# Tuning a nanobody against Armatimonas DinB

The target is the putative damage-inducible protein DinB from Armatimonas.

Target sequence: MNEIQNWLQQLDQTTQEWLSQLDDDATEAELTWQAFPDGHSIGALLVHIAEVEAYWLHHIACGEPYQDLEGEVLHAEIDQFGIKWPTPPPHPLSFYKSLLVTIRERTKTLIGALDNPRHTALRGEREFTLAWLMTHVIVHEAYHGGQAVLLQLQQRNATR

Starting nanobody, numbered sequentially along the chain: QVQLQESGGGLVQAGGSLRLSCAASGNTSSIIFSGWYRQAPGKEREFVAGITPSGPLYADSVKGRFTISRDNAKNTVYLQMNSLKPEDTAVYYCAASLRGEKRLYWGQGTQVTVSS

Computed backbone of the complex, before any changes:
């Protein structure tokens, strides 16, 4: 297994590790719930995970057109400065899983076709290595996947 | 506001095909997402296929067998279902999301029954 395939395997492993901790019977209400106004919701986190993967790995690394998944699903952008996380319409969990799978399948097609593990890409004038891009996306997903799992756990314990 | 009306459901043998239609009326110019969901008896409603500005999206269980498409002139979204299996038996719902709104609009559903 070459270095690029090892990174793709670690990305899949990361998703499996946090996503398996979400109960499959998550309700649409659980997925849209916010602990405070404009706070994170599980649905918004899942869309954000998908968008960050597509942005860095499809668009920046491989030159695909930018996909505004947050605008398309959340109908608003996440505001990093105001710490504002718009919650999505109440899609079932299966919608978000289909989105994540679709983005990951494209990642494997695009990144898996790269011959050189030392591939670099530009964002503006800043250069990024494939090692950085893959590690950044893996760490980012693990971070937000943990937030998603914690949000469900909090809700499930509050309603017991 | 939009109103959604499904049609095209019915009884079909395994391996057969059906085409579902979802006609939209009302504020159709604001639609940013159109999709199909299904619910089998005793199960949760699940995503089947959708269209966003970035293109079509499919559940893994239907990929390669189902095709979603849109006729903007008719404000109608289609679901072409091929190679149908008994597991596809469900009530199929059309849904839409409007730009700037935090709800899904739903049709009343159409029954699809796939016999073995």
């Amino acid at each position: 297994m070459n270095e690029i395939q090892n990174w793709l395997q670690q990305l899949d492993q990361t998703t499996q590790e946090w996503l398996s901790q979400l109960d499959d019977d998550a309700t649409e209400a659980e997925l849209t719930w916010q602990a405070f106004p404009d706070g994170h919701s599980i649905g918004a986190l899942l869309v954000h995970i998908a968008e960050v993967e597509a942005y860095w790995l499809h668009h920046i690394a491989c030159g695909e057109p930018y996909q505004d998944l947050e605008g398309e699903v959340l109908h608003a952008e996440i505001d990093q400065f105001g710490i504002k996380w718009p919650t999505p319409p109440p899609h079932p969990l299966s919608f978000y899983k289909s989105l994540l799978v679709t983005i990951r399948e494209r990642t494997k097609t695009l990144i898996g076709a790269l011959d050189n593990p030392r591939h670099t890409a530009l964002r503006g004038e800043r250069e990024f290595t494939l090692a950085w891009l893959m590690t950044h996306v893996i760490v980012h997903e693990a971070y937000h996947g943990g937030q998603a799992v914690l949000l469900q756990l909090q809700q499930r314990n509050a309603t017991r | 506001q939009v109103q959604l009306q499904e049609s095209g459901g019915g009884l079909v043998q395994a391996g057969g095909s059906l085409r579902l239609s979802c006609a939209a009326s009302g504020n159709t110019s604001s639609i940013i997402f159109s999709g199909w969901y299904r619910q089998a008896p005793g199960k949760e409603r699940e995503f089947v296929a959708g269209i966003t500005p970035s293109g079509p999206l499919y559940a893994d269980s239907v990929k390669g067998r189902f095709t979603i498409s849109r006729d903007n002139a008719k404000n109608t979204v289609y679901l072409q279902m091929n190679s149908l299996k008994p597991e596809d038996t469900a009530v199929y719902y059309c849904a839409a999301s409007l730009r700037g709104e935090k709800r899904l609009y739903w049709g009343q559903g159409t029954q699809v029954t796939v016999s073995s």

Every structure and every change in binding described here is a computational prediction, unconfirmed by measurement.

## Design 1: S54T

In CDR2, binder S54 rests against target Q67 and hydrogen-bonds to target E72 through both backbone and side chain. Would S54T be a step backward?

Result: Yes, predicted binding worsens sharply. Threonine contacts both target residues and keeps one hydrogen bond to E72, but the backbone bond disappears. Its extra methyl group may nudge the loop out of position.

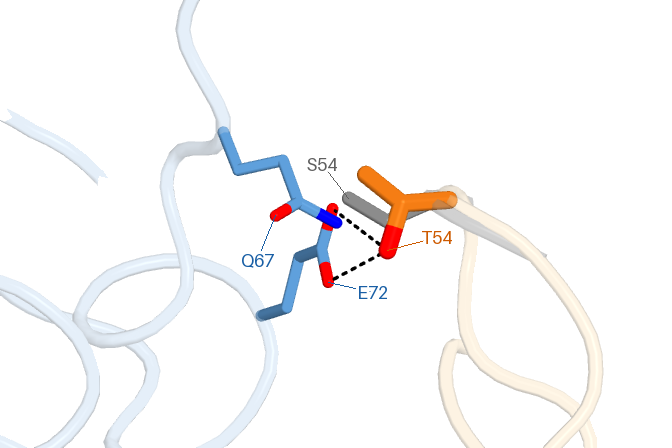
S54T beside target Q67 and E72, with the old side chain gray, the new one orange and target residues blue. Throughout, dashed lines are the polar contacts of just the one model drawn; only those that persist from model to model count as bonds in the text.

## Design 2: F33D

Binder F33, in CDR1, lies against the rings of target H91 and F95. Is F33D likely to be harmful to binding?

Result: Yes, likely very harmful. The complex can no longer be modelled reliably. A short, charged aspartate is probably a poor replacement for a ring in this aromatic patch.

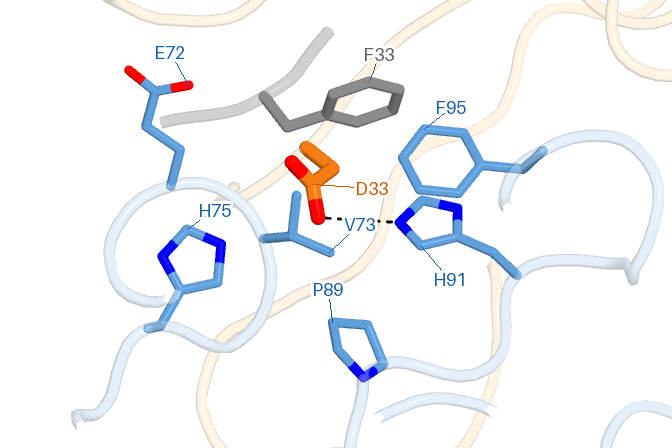
F33D with nearby target residues, including E72, H91 and F95.

## Design 3: F33I/L104Y

Binder F33 contacts target H91 and F95, while L104 in CDR3 sits against target P89, P90 and H91. Does F33I/L104Y leave binding intact?

Result: No, it severely impairs predicted binding. I33 only grazes the target, and Y104 gains a hydrogen bond to H91 but leaves both prolines. Binder T52 also loses its hydrogen bond to target E72, and binder S54 its contact with target Q67. Either substitution could be responsible.

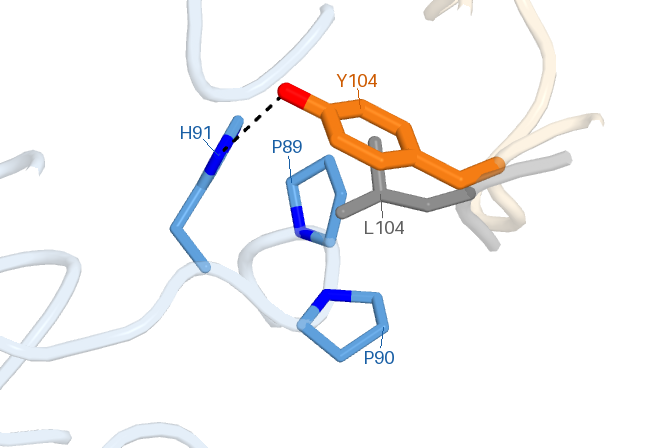
L104Y with target P89, P90 and H91.

## Design 4: T52N/S54H

The CDR2 residues T52 and S54 both hydrogen-bond to target E72. Would T52N/S54H hurt how this binder sticks to the target?

Result: Yes, it is predicted to hurt badly, and no dependable binding pose emerges. Both replacements are polar, but they may not reproduce the geometry of two small hydroxyl groups meeting one carboxylate.

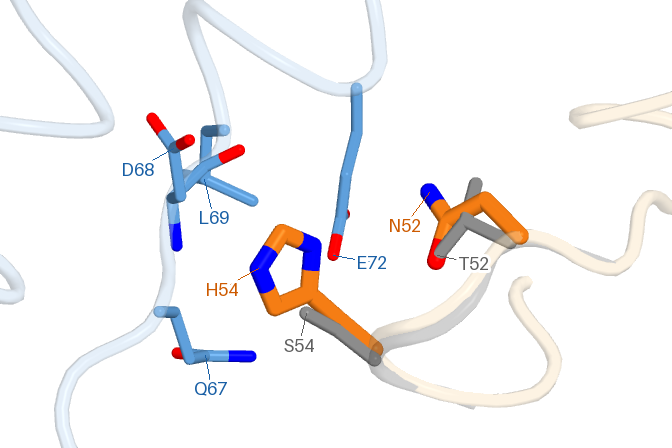
T52N/S54H laid onto the incumbent's pose, with target Q67, D68, L69 and E72.

## Design 5: S54R/E101L

Binder S54 bonds to target E72, and E101 in CDR3 makes a backbone hydrogen bond to target H75. Would S54R/E101L outcompete the incumbent, still the starting nanobody?

Result: No, it is expected to lose by a wide margin. L101 keeps the backbone bond. Arginine could in principle pair with E72, but it settles against target Q67, L69 and I103, and binder positions 52 and 54 both lose their hydrogen bonds to E72. That loss is a plausible cause, though the substitutions are not tested separately.

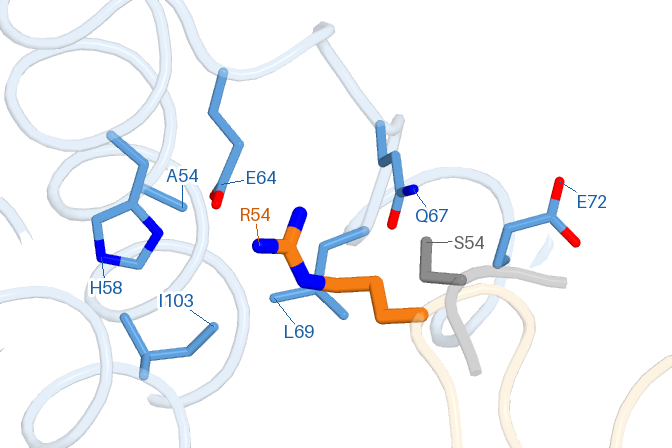
S54R among target residues including Q67, L69, E72 and I103.

## Design 6: S54F/L104F

Binder S54 meets target Q67 and E72, and binder L104 covers target P89 through H91. Is the interaction likely to be reinforced by S54F/L104F?

Result: No, it is predicted to be greatly undermined. The nanobody's placement becomes uncertain. Phenylalanine has no hydroxyl to offer E72, and either ring could crowd its site.

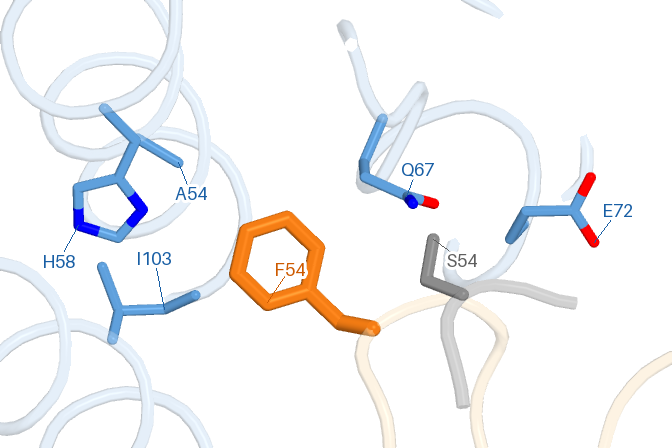
S54F with target residues including Q67, E72 and I103.

## Design 7: A59D

Binder A59, in CDR2, only brushes target S98. Would A59D set this binder back?

Result: Yes, computed binding falls steeply. D59 brushes S98 just as lightly, so the contacts do not explain the drop.

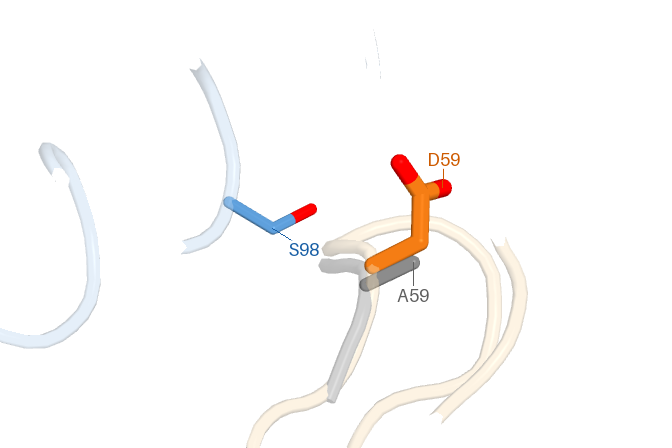
A59D beside target S98.

## Design 8: L57W

L57 in CDR2 nestles against F95, L99 and T102 on a target helix. Is L57W likely to harm binding?

Result: Yes, the predicted harm is large, and modelling finds no convincing bound arrangement. Tryptophan is hydrophobic too, but probably too bulky for this stretch of helix.

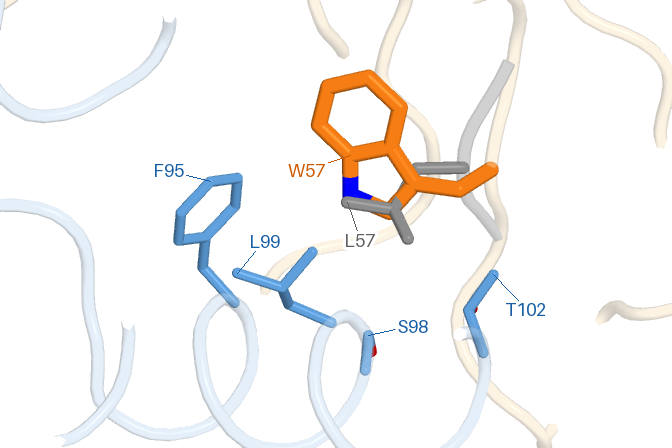
L57W laid onto the incumbent's pose, with target F95, S98, L99 and T102.

## Design 9: S97A

Binder S97, in CDR3, hydrogen-bonds to target H75. Does S97A leave binding intact?

Result: No, modelled binding is heavily impaired. Alanine makes no lasting contact with the target. The missing hydroxyl may matter for the bond to H75, for the shape of CDR3, or for both.

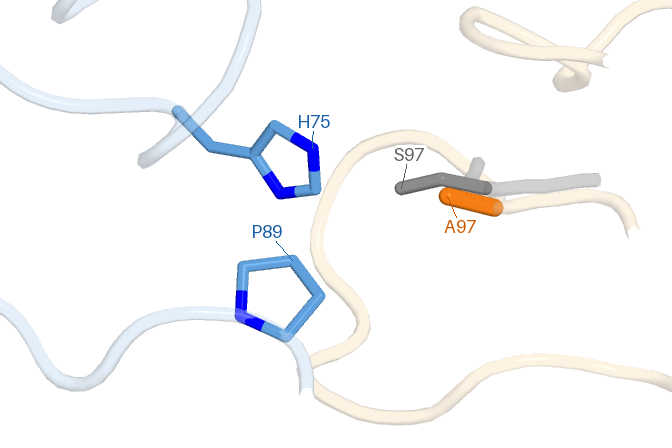
S97A with target H75 and P89.

## Design 10: T28V/L57I

T28 in CDR1 has no stable contact with the target, whereas binder L57 touches target F95, L99 and T102. Would T28V/L57I hurt the binder's hold?

Result: No, it is actually predicted to help, and this design becomes the incumbent. V28 remains out of steady contact, I57 lies against target S98 and L99, and binder I32 loses its contact with target H75. Isoleucine may suit the helix by changing shape without adding bulk, but valine could also act indirectly, so neither gets sole credit.

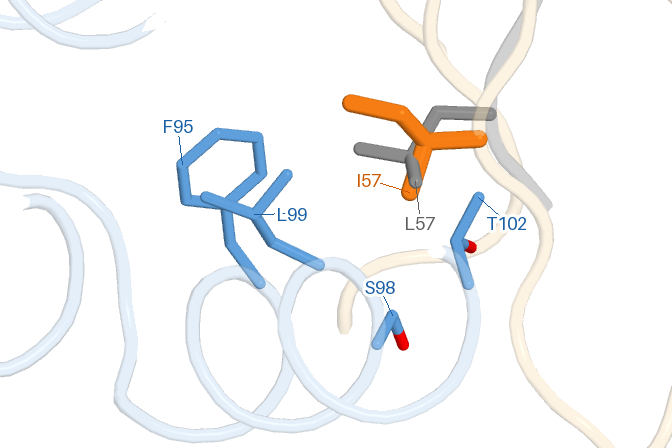
L57I with target F95, S98, L99 and T102.

## Design 11: P53D

P53 in CDR2 leans on target E72. Would adding P53D let the binder outcompete the incumbent?

Result: Plausibly not; they look evenly matched in the prediction, and the incumbent stays. D53 puts a negative charge near E72, while binder I32 regains contact with target H75. Solvent exposure may soften the repulsion, or the regained contact may offset it.

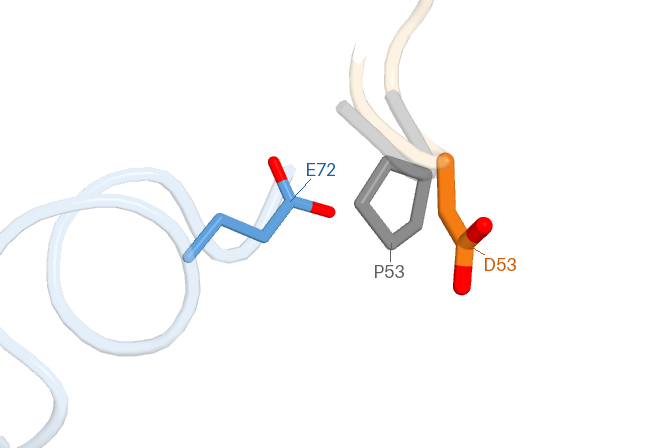
P53D beside target E72.

## Design 12: I32L/S97L

I32 in CDR1 touches target E72, and binder S97 hydrogen-bonds to target H75. Is I32L/S97L likely to reinforce the interaction?

Result: No, it is expected to undermine it severely. Both leucines contact H75, and L97 also reaches target P89. However, two backbone hydrogen bonds vanish, binder S54 to E72 and binder L98 to H75, as does binder T52's packing against E72. The new hydrophobic contacts may come at the price of displaced loops.

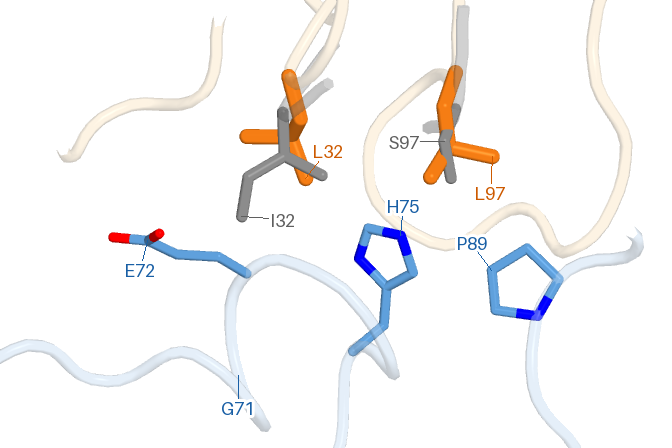
I32L/S97L with target G71, E72, H75 and P89.

## Design 13: P53Y

The incumbent still has P53 resting against target E72. Would P53Y be a step backward?

Result: Yes, predicted binding becomes much worse. Tyrosine hardly reaches E72, although binder I32 again picks up target H75. Since aspartate is tolerated here, the trouble is more likely the ring's bulk than the loss of proline.

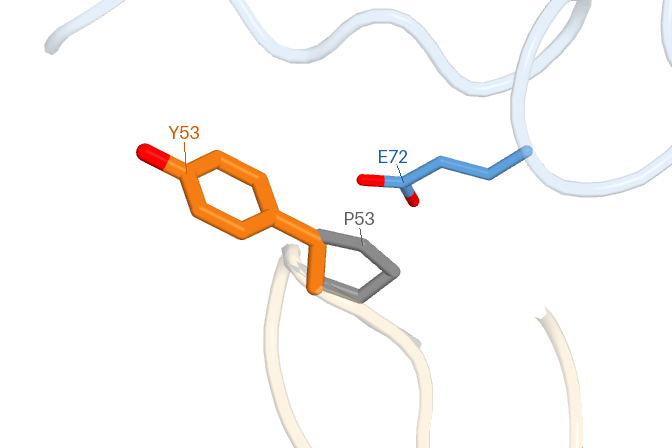
P53Y beside target E72.

## Design 14: A59K

Binder A59 makes only glancing contact with target S98. Is A59K likely to be harmful to binding?

Result: Yes, it is predicted to be harmful. Lysine also just skims S98, and binder I57 gains contact with target F95, so the contacts offer no explanation. With both charges disfavored, position 59 may need a small or uncharged side chain.

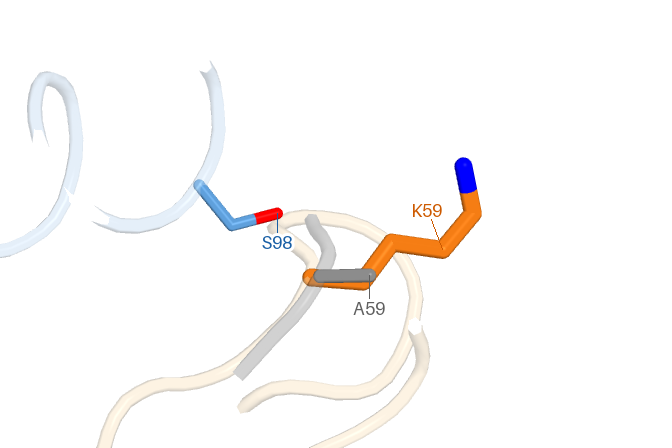
A59K beside target S98.

## Design 15: I32Y/S54G

Binder I32 and S54 both engage target E72, and S54 also touches target Q67. Does binding come through I32Y/S54G intact?

Result: No, computed binding is greatly impaired. Y32 contacts target H75 instead, and glycine keeps only the backbone bond to E72. Binder T52 stops packing against E72, and binder L98 loses its backbone bond to H75. A missing hydroxyl, a looser loop and a larger residue at 32 could each contribute.

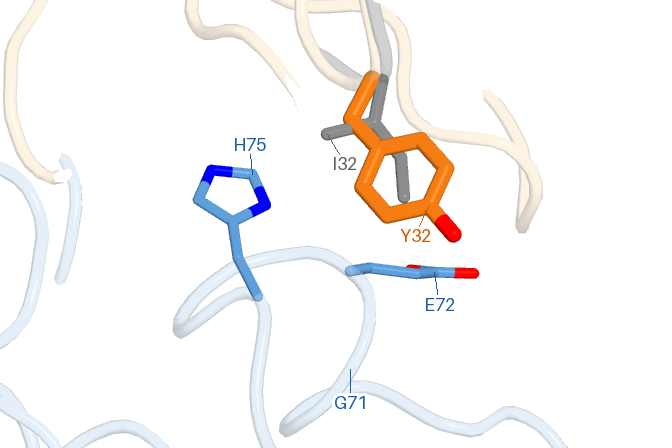
I32Y with target G71, E72 and H75.

## Design 16: K102S

K102 in CDR3 hydrogen-bonds to the backbone of target T87 in the starting nanobody, but in the incumbent it merely grazes target T87, P89 and P90. Would K102S hurt how this binder sticks?

Result: No, it should help, according to the prediction, and the substitution is kept. S102 sits against T87 and binder I57 gains target F95, although binder S97 loses its hydrogen bond to target H75. A short side chain may fit this target loop better than a long, flexible lysine.

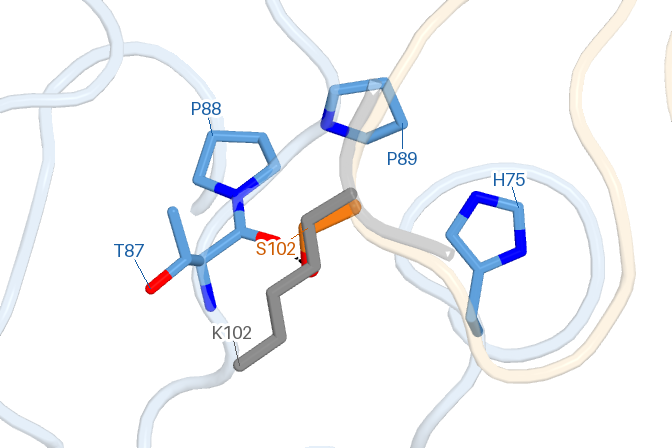
K102S with target H75, T87, P88 and P89.

## What this target wants

The best design overall is T28V/L57I/K102S. It is predicted to bind better than the starting nanobody, with a confidently modelled interface.

Final sequence: QVQLQESGGGLVQAGGSLRLSCAASGNVSSIIFSGWYRQAPGKEREFVAGITPSGPIYADSVKGRFTISRDNAKNTVYLQMNSLKPEDTAVYYCAASLRGESRLYWGQGTQVTVSS

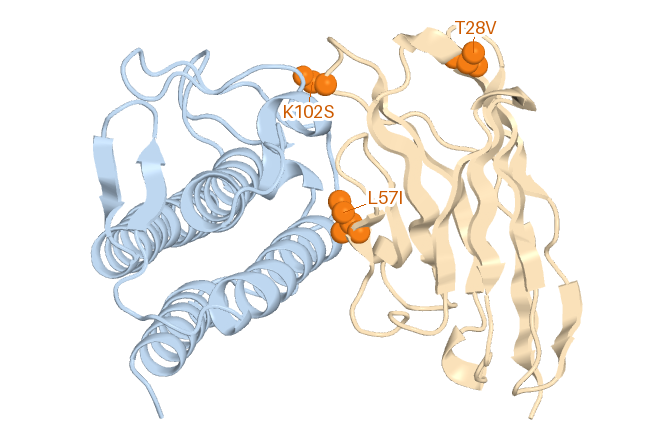
The final complex, with the target pale blue, the binder pale orange and the side chains of T28V/L57I/K102S as orange spheres.

The predictions favor small hydroxyl side chains at binder T52 and S54, both hydrogen-bonded to target E72. Every design that alters S54 fares much worse, although only S54T tests that position alone.

They also favor close hydrophobic packing from target P89 to L99. Binder F33 meets target H91 and F95, binder L104 covers target P89 through H91, and a medium aliphatic residue at binder 57 fits the helix. Framework residues Y37 and F47 extend this patch, and binder K63 forms a salt bridge with target E105, but these three are never varied.

Elsewhere on the binder, the predictions prefer alanine at 59 and serine at 97 and 102. The final design does without S97's bond to target H75, so that serine's value may lie partly in loop shape. The changes to avoid are large aromatic rings at 53 or 57, aspartate at 33, either charge at 59, and new packing gained at the expense of the hydrogen bonds to target E72.